The starting design was a helical minibinder of 70 residues, and its target was 5-hydroxyisourate hydrolase.

Target sequence: MTELSTDLSLDPSPNLTESPATGKLTTHILDTGRGCPAANVQIELWALAPDGQRILLKTVCTNQDGRTDQPLLAGAELKRGSYELLFDMGPYFQQNFANLAQPLFLDLIPIRFGIVDSTVHYHVPLLASPWSYTTYRGS

Starting design: MRRRIRRLLRRVKNRLLRRVLRRGDSALQRIIVFLVEEEGMSEEEVLKIARQIGRLPKSIQKEFDRIYGV

Predicted starting complex, target first:
């Protein structure tokens, strides 16, 4: 917004207009095979550096509502960049579905996505069964 | 859950979604309730998700595909 900044703040990307609210990253796992939230699923969140390095930011488990108790990223943690969520669905499927083939058709489910505007809410849920999965950007 | 489905039926306007809430399997019905009430999805978005996850009754799926050009 304002074109005035100190010379010390020069960078290749201009700052956006200041906003009072900071963004967050959230997720939710719904078991579409059983029609219920997927509880006690381990989720890893990774940042993907431009050079291909992956940096583990957090490991959490879903609660009884299939959500995480806190946002995966909030405030200053939420930065522009590329990310990957790893949903460890295999143990959940083996515990909650009978007679699944080995190896599992779906096991560890990765979702890679980008965050551009760190001031908004990114909701990246997983809808999954042992045979298919879907994600979308929610709100 | 049956109460939540009945309550949702009083609000839902999309005819295909109403048919799923009356006649779909219980797992799909629960997913629809979660998507509308907890995720705040529109009726059209929910129906598209239901089609994508493959749990729509066959007659409803055919009508969906005709309407949305699938």
């Amino acid at each position: 917004m304002t074109e005035l900044s100190t010379d010390l703040s020069l960078d290749p990307s201009p700052n956006l207009t200041e906003s009072p609210a900071t963004g967050k990253l959230t997720t939710h796992i719904l078991d579409t095979g059983r029609g219920c939230p997927a509880a006690n699923v381990q989720i890893e969140l990774w940042a993907l550096a431009p050079d291909g390095q992956r940096i583990l930011l957090k490991t959490v488990c879903t609660n009884q509502d299939g959500r995480t108790d806190q946002p995966l990223l909030a405030g200053a943690e939420l930065k522009r960049g590329s990310y990957e969520l790893l949903f460890d669905m295999g143990p959940y499927f083996q515990q909650n579905f009978a007679n699944l083939a080995q190896p599992l058709f779906l096991d560890l489910i990765p979702i890679r996505f980008g965050i551009v505007d760190s001031t908004v809410h990114y909701h990246v849920p997983l809808l999954a069964s042992p045979w298919s999965y879907t994600t979308y950007r929610g709100s | 859950m049956r109460r939540r489905i009945r309550r949702l039926l009083r609000r839902v306007k999309n005819r295909l979604l109403r048919r799923v809430l009356r006649r779909g399997d219980s797992a799909l019905q629960r997913i629809i309730v979660f998507l509308v009430e907890e995720e705040g999805m529109s009726e059209e978005e929910v129906l598209k998700i239901a089609r994508q996850i493959g749990r729509l009754p066959k007659s409803i799926q055919k009508e969906f595909d005709r309407i949305y050009g699938v």

Every structure we will discuss, and every gain, loss or tie, was computed rather than measured.

The binder sat on the target mainly through its third and fourth helices. On helix 3, Arg30 hydrogen-bonded to the backbone of target loop residues Arg34 and Gly35, Ile31 rested against target Thr32 and Gly35, and Phe34 covered target strand residues Leu30, Cys36 and Pro37. Binder Glu38 and Glu39 both formed salt bridges with target Arg67, and Glu39 also hydrogen-bonded to target His28 and His123.

In the binder's next loop, Met41 lay against target Tyr136. From helix 4, Ile49 met target Leu127, Gln52 hydrogen-bonded to target Thr134, and Ile53 touched target Thr32. Each variant was made from the running best, initially this design.

## Variant 1: positions 31 and 34

Ile31His + Phe34Tyr was predicted to impair binding severely. The binder could no longer be placed reliably. Both edits put polar groups into hydrophobic contacts, near target Thr32 and Leu30, and burying them may have been costly.

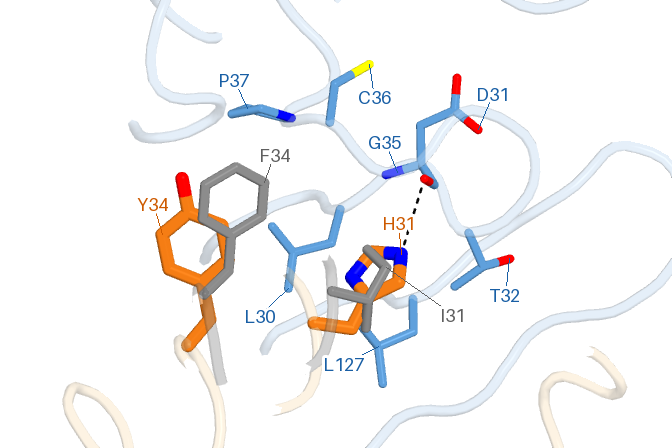
Ile31His + Phe34Tyr, with old side chains gray, new ones orange, and target residues, including Leu30, Thr32 and Cys36, blue. These views use one predicted model apiece and draw its polar contacts as dashes; the text goes by what most predictions agree on, which may be fewer bonds.

## Variant 2: positions 27 and 38

Per the model, Ala27Ser + Glu38Arg probably lowered affinity for the target. No dependable pose emerged. Binder Ala27 had only grazed the target, while Glu38 had paired with target Arg67, so repulsion between two arginines was a plausible cause.

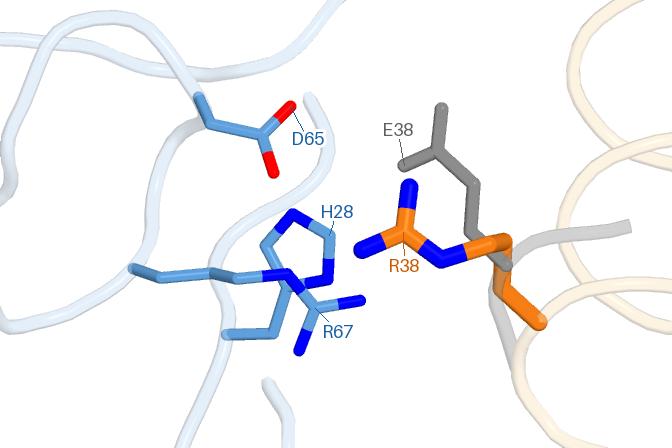
Glu38Arg beside target His28, Asp65 and Arg67.

## Variant 3: positions 39 and 53

Introducing Glu39Pro + Ile53Val into the binder decreased its predicted affinity. Its placement became uncertain. Proline could not reproduce glutamate's bonds to target His28, His123 and Arg67, and may have disturbed helix 3, while valine offered less bulk toward target Thr32.

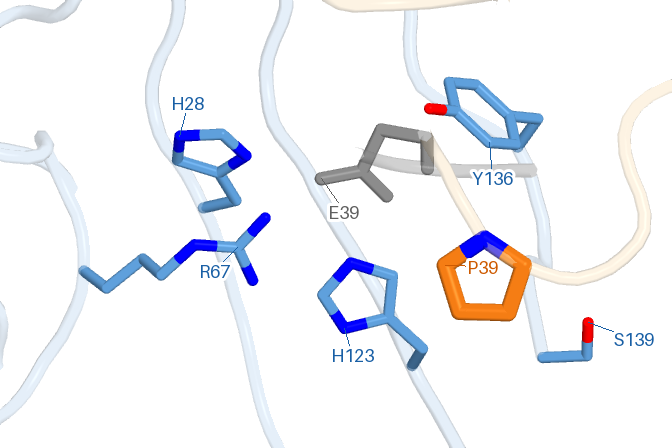
Glu39Pro, laid onto the earlier pose, near target His28, Arg67 and His123.

## Variant 4: positions 27 and 31

For the Ala27Leu + Ile31His variant, computed affinity fell sharply relative to the running best. There was no trustworthy complex to inspect. Both variants with binder His31 had now fared badly, suggesting that a polar ring fitted poorly beside target Thr32 and Gly35, though it was never tried alone.

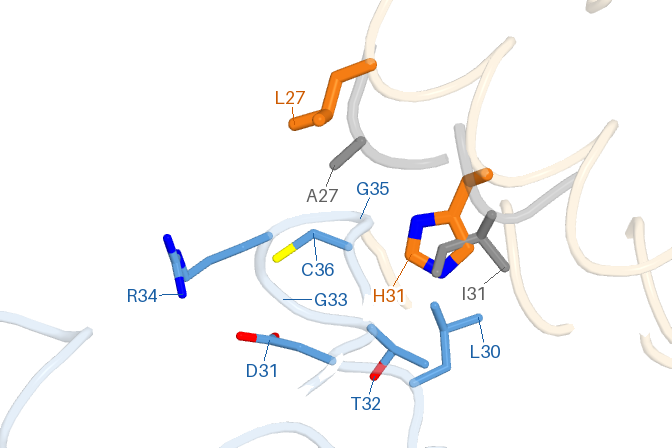
Ala27Leu + Ile31His along the target stretch from Leu30 to Cys36.

## Variant 5: positions 27 and 55

Ala27Asn + Arg55Gln probably made little difference to modelled binding. Two binder residues that had scarcely reached the target gave way to amides that hydrogen-bonded to its backbone, Asn27 at Thr32 and Gly35, and Gln55, from a loop, at Thr32. Binder Gln52, meanwhile, lost its packing against target Thr134. The new bonds may only have repaid the cost of displacing water, and the starting design remained the running best.

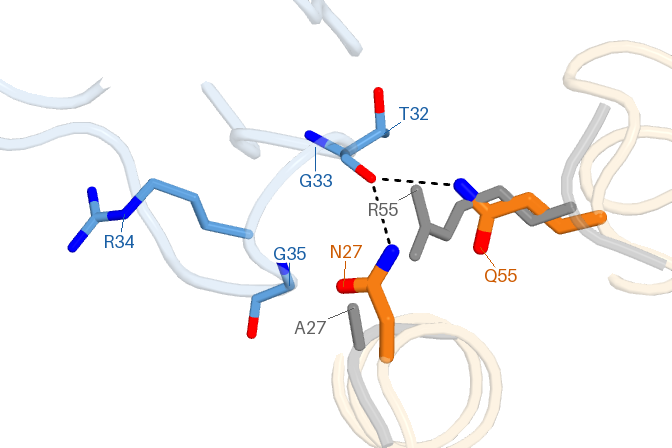
Ala27Asn + Arg55Gln beside target Thr32, Gly33, Arg34 and Gly35.

## Variant 6: positions 34 and 38

Per the model, Phe34Leu + Glu38Asp boosted affinity greatly. Binder Leu34 kept target Leu30 and Cys36 but let go of Pro37. At binder position 38, the salt bridge to target Arg67 became a backbone hydrogen bond, and binder Ala27 now settled against target Arg34.

Perhaps two smaller side chains let helix 3 seat more comfortably, although the contacts did not show which edit mattered. Both were carried forward.

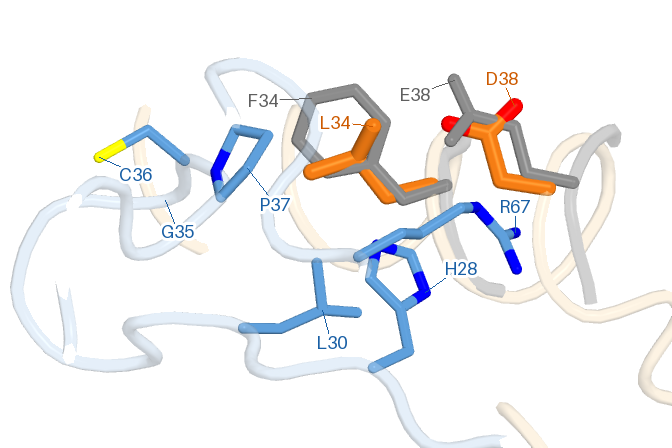
Phe34Leu + Glu38Asp with target Leu30, Cys36, Pro37 and Arg67.

## Variant 7: positions 30 and 55

Introducing Arg30Leu + Arg55Leu greatly decreased predicted affinity. Binder Leu30 still touched target Gly35, but its side chain could not hydrogen-bond to the backbone there or at Arg34. Binder Leu55 merely brushed target Thr32. Hydrocarbon may have been a poor neighbour for this polar stretch of backbone.

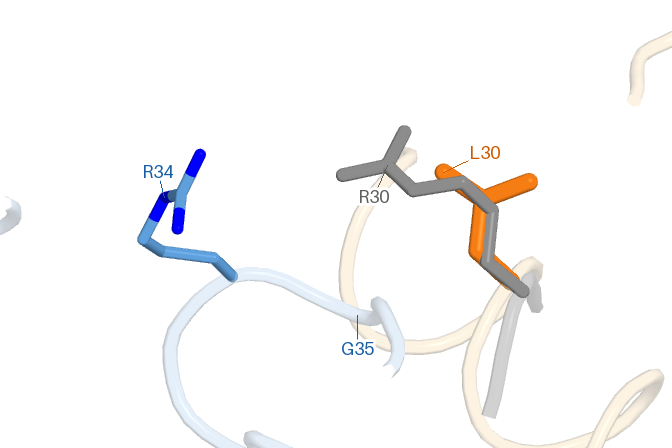
Arg30Leu next to target Arg34 and Gly35.

## Variant 8: positions 30 and 31

For the Arg30Leu + Ile31Leu variant, expected affinity fell relative to the running best. Binder position 30 again lost its hydrogen bonds, and Leu31 kept target Thr32 but not Gly35. Elsewhere, binder Arg55 gained a bond to the backbone of target Thr32, while Gln52 lost its bond to target Thr134. Suspicion fell on the recurring Arg30Leu, without proof.

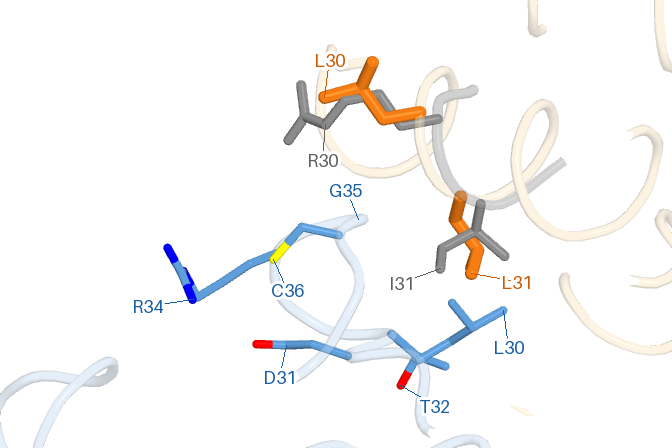
Arg30Leu + Ile31Leu near target Thr32, Arg34 and Gly35.

## Variant 9: positions 27 and 38

Ala27Leu + Asp38Asn was predicted to impair binding heavily. Binder Leu27 reached target Gly33 as well as Arg34, and Asn38 kept the backbone hydrogen bond to target Arg67. However, binder Arg30 lost its bond to target Gly35, Ile31 its packing there, and Gln52 its bond to target Thr134. Leucine's bulk may have shifted the binder, or the missing negative charge may have weakened attraction to Arg67.

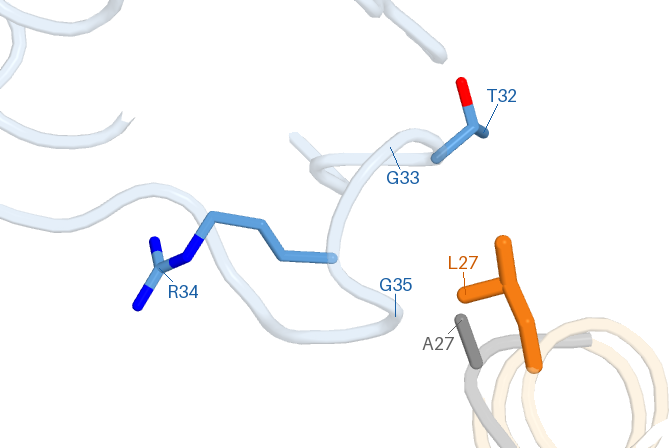
Ala27Leu beside target Gly33 and Arg34.

## Variant 10: positions 30 and 53

Per the model, Arg30Glu + Ile53Val lowered affinity by a wide margin. Binder Val53 still touched target Thr32, and Glu30 touched target Gly35, but the arginine's hydrogen bonds disappeared, as did binder Ala27's packing against target Arg34. Arginine can donate to backbone carbonyls, whereas a carboxylate may have repelled them.

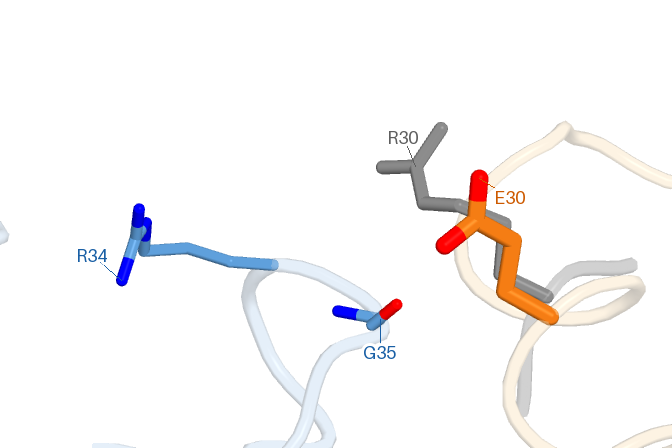
Arg30Glu with target Arg34 and Gly35.

## Variant 11: positions 30 and 55

Introducing Arg30Gly + Arg55His left predicted affinity essentially unchanged. Binder Gly30 hardly reached target Gly35, His55 made no lasting contact, and Leu34 picked up target Pro37.

So the design could apparently manage without Arg30's hydrogen bonds. Leucine and glutamate may have done harm by bringing an unsuitable group to the target backbone, which glycine avoided. The running best kept both arginines.

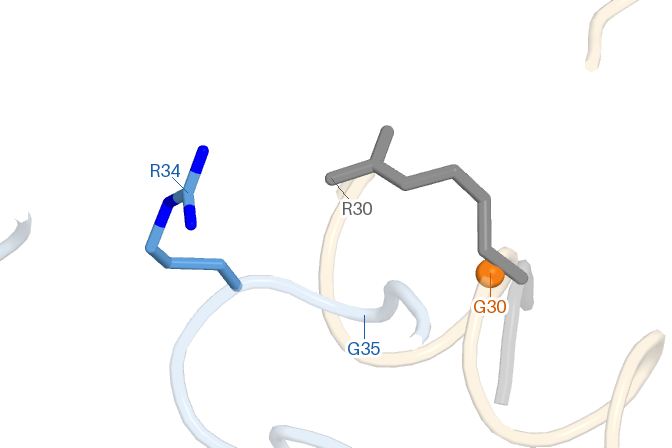
Arg30Gly near target Arg34 and Gly35.

## Variant 12: positions 27 and 31

For the Ala27Pro + Ile31Leu variant, computed affinity rose relative to the running best. Binder Pro27 stayed against target Arg34, while Leu31 kept target Thr32 and exchanged Gly35 for the hydrophobic Leu30. The gain came even though binder Arg30 lost both backbone bonds.

Proline may have steadied the early part of helix 3. Leucine may have packed better too, but it had not reached target Leu30 when paired with Arg30Leu, so context seemed to matter. Both edits were kept.

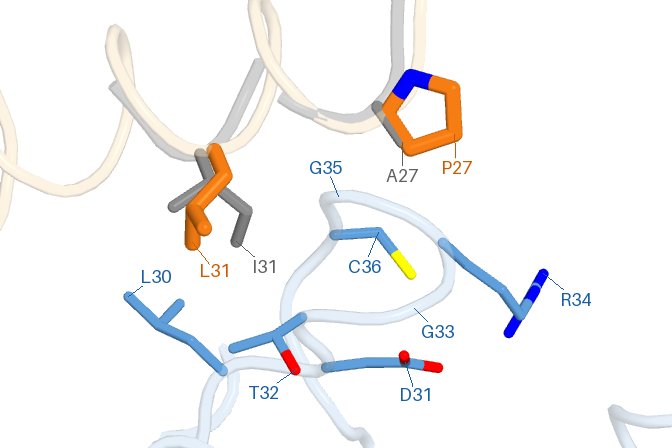
Ala27Pro + Ile31Leu with target Leu30, Thr32 and Arg34.

## Variant 13: positions 49 and 52

Ile49Met + Gln52Lys probably improved modelled binding. On helix 4, Met49 retained target Leu127 and extended to Thr134 and Tyr136. Binder Gln52 had by then only skimmed target Thr134, whereas Lys52 hydrogen-bonded to it. Binder Arg30 also recovered its backbone bonds, and Arg55 gained one to target Thr32. Longer, flexible side chains seemed to suit this patch, and the pair entered the running best.

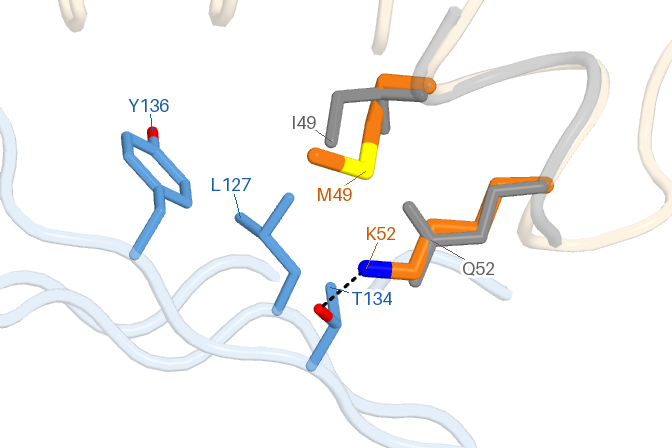
Ile49Met + Gln52Lys beside target Leu127, Thr134 and Tyr136.

## Variant 14: positions 28 and 65

Per the model, Leu28Val + Asp65Ser probably did not alter affinity appreciably. These binder positions, on helices 3 and 5, had no consistent contact with the target before or after. Binder Arg30 lost its bond to target Gly35 at no evident cost. Neither edit was kept.

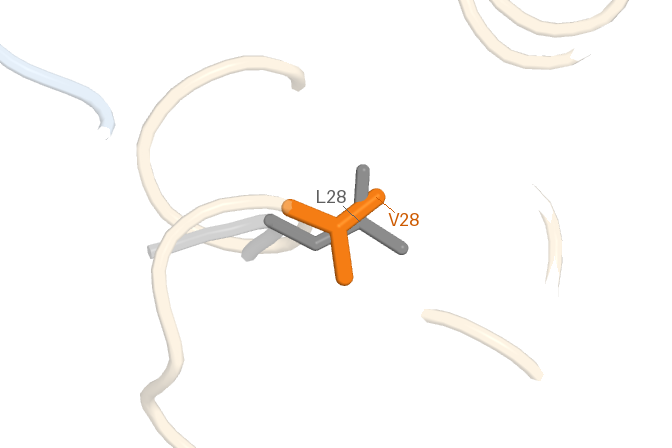
Leu28Val, with no target residue close enough to draw.

## Variant 15: positions 24 and 62

Introducing Gly24Ala + Lys62Arg left expected affinity about where it was. Neither the binder's loop position 24 nor position 62 on helix 5 engaged the target steadily in either form, which likely explained the tie. The running best stood.

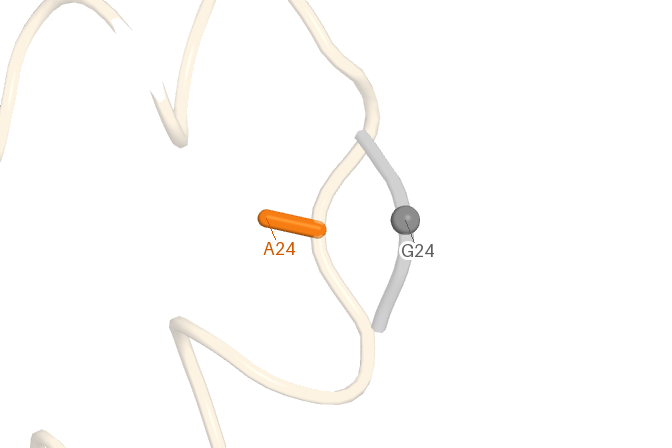
Gly24Ala, with the old binder laid onto the new pose and no target residue near enough to draw.

## Variant 16: positions 35 and 39

For the Leu35Phe + Glu39Phe variant, predicted affinity fell steeply. In the running best, binder Glu39 hydrogen-bonded to target His28, His123 and Tyr136. Phe39 replaced those bonds with packing against target His28, Leu30, Pro125 and Leu127. Binder Phe35 kept target Leu127 and added Leu30, Leu31 gained target Gly35, and Pro27 lost target Arg34. The extra packing apparently could not make up for stranded polar partners, or the two rings crowded the site.

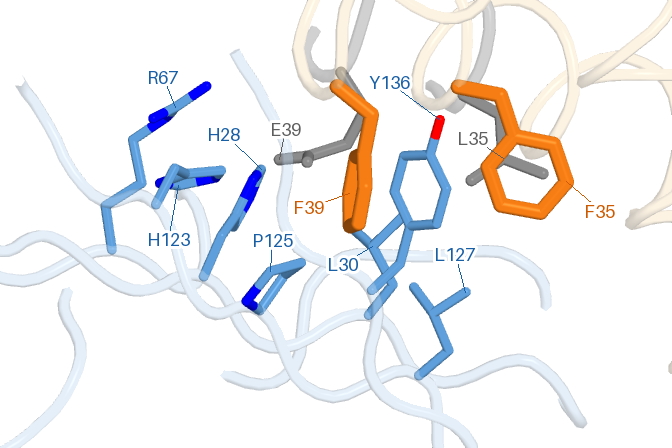
Leu35Phe + Glu39Phe among target His28, Leu30, His123, Leu127 and Tyr136.

## Variant 17: positions 53 and 55

Ile53Tyr + Arg55Tyr probably impaired computed binding. Binder position 53 moved its packing from target Thr32 to Thr134, while Tyr55 hydrogen-bonded to Thr32 in place of arginine's backbone bond. Binder Met49 and Lys52 both lost their hold on target Thr134, and Arg30 lost its bond to target Gly35. The ring at 53 may have displaced its neighbours.

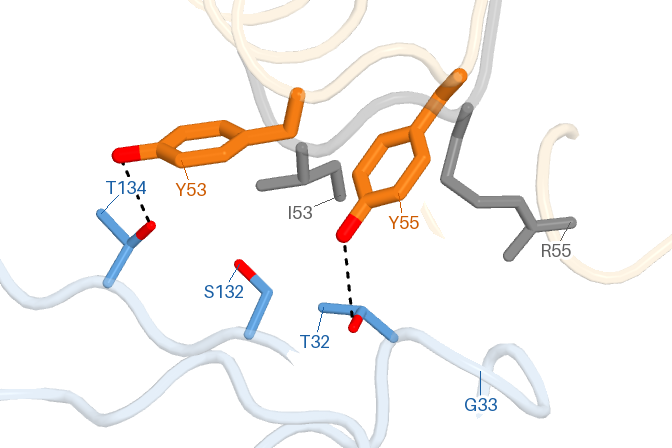
Ile53Tyr + Arg55Tyr near target Thr32, Gly33, Ser132 and Thr134.

## Variant 18: positions 39 and 53

Per the model, Glu39His + Ile53Asn lowered affinity drastically. No reliable pose remained, so we can reason only from the old contacts. Histidine was probably a poor substitute for a carboxylate facing target His28, His123 and Tyr136, and asparagine removed a hydrophobic partner for target Thr32.

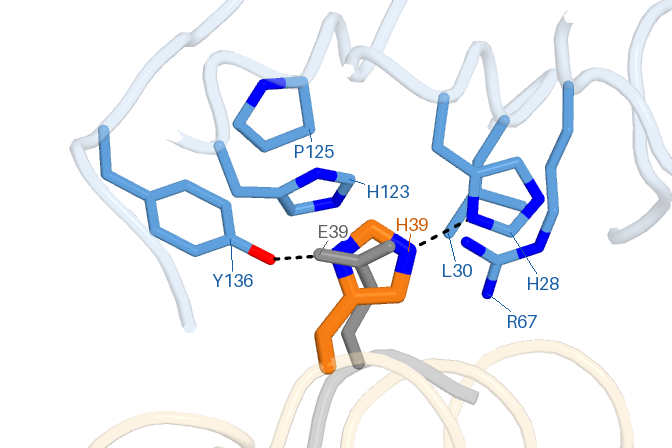
Glu39His with target His28, His123 and Tyr136.

## The final design

The overall best was variant 13, predicted to bind far better than the start, with a confidently modelled interface. It carried Ala27Pro + Ile31Leu + Phe34Leu + Glu38Asp + Ile49Met + Gln52Lys.

Final sequence: MRRRIRRLLRRVKNRLLRRVLRRGDSPLQRLIVLLVEDEGMSEEEVLKMARKIGRLPKSIQKEFDRIYGV

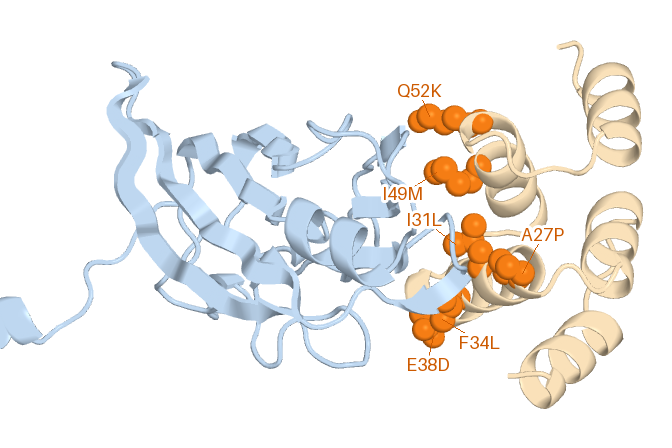
The whole final complex, with the target pale blue, the binder pale orange, and side chains that differ from the start as orange spheres.

So what did this target want from a binder? Edits always came in pairs, so preferences at single positions remained inferences.

On helix 3, the predictions favored leucines at 31, 34 and 35, covering target Thr32, Leu30, Cys36 and Leu127, with a compact proline at 27 against target Arg34. They also favored two acids: the shorter aspartate at 38, near target Arg67, and glutamate at 39, bonded to target His28, His123 and Tyr136. Every variant that replaced Glu39 lost ground. At binder position 30, arginine suited the target backbone, though glycine was tolerated.

Around helix 4, the predictions favored a flexible methionine at 49 spanning target Leu127, Thr134 and Tyr136, a lysine at 52 reaching Thr134, and an isoleucine at 53 against target Thr32. Binder Met41 and Arg55 completed the interface at target Tyr136 and Thr32.

They argued against histidine at binder position 31, leucine at 27, leucine or glutamate at 30, the loss of either acid, and aromatic rings at 35 and 39 or tyrosines at 53 and 55. Edits away from the interface changed little, and added contacts did not pay when they came at the expense of the polar network already in place.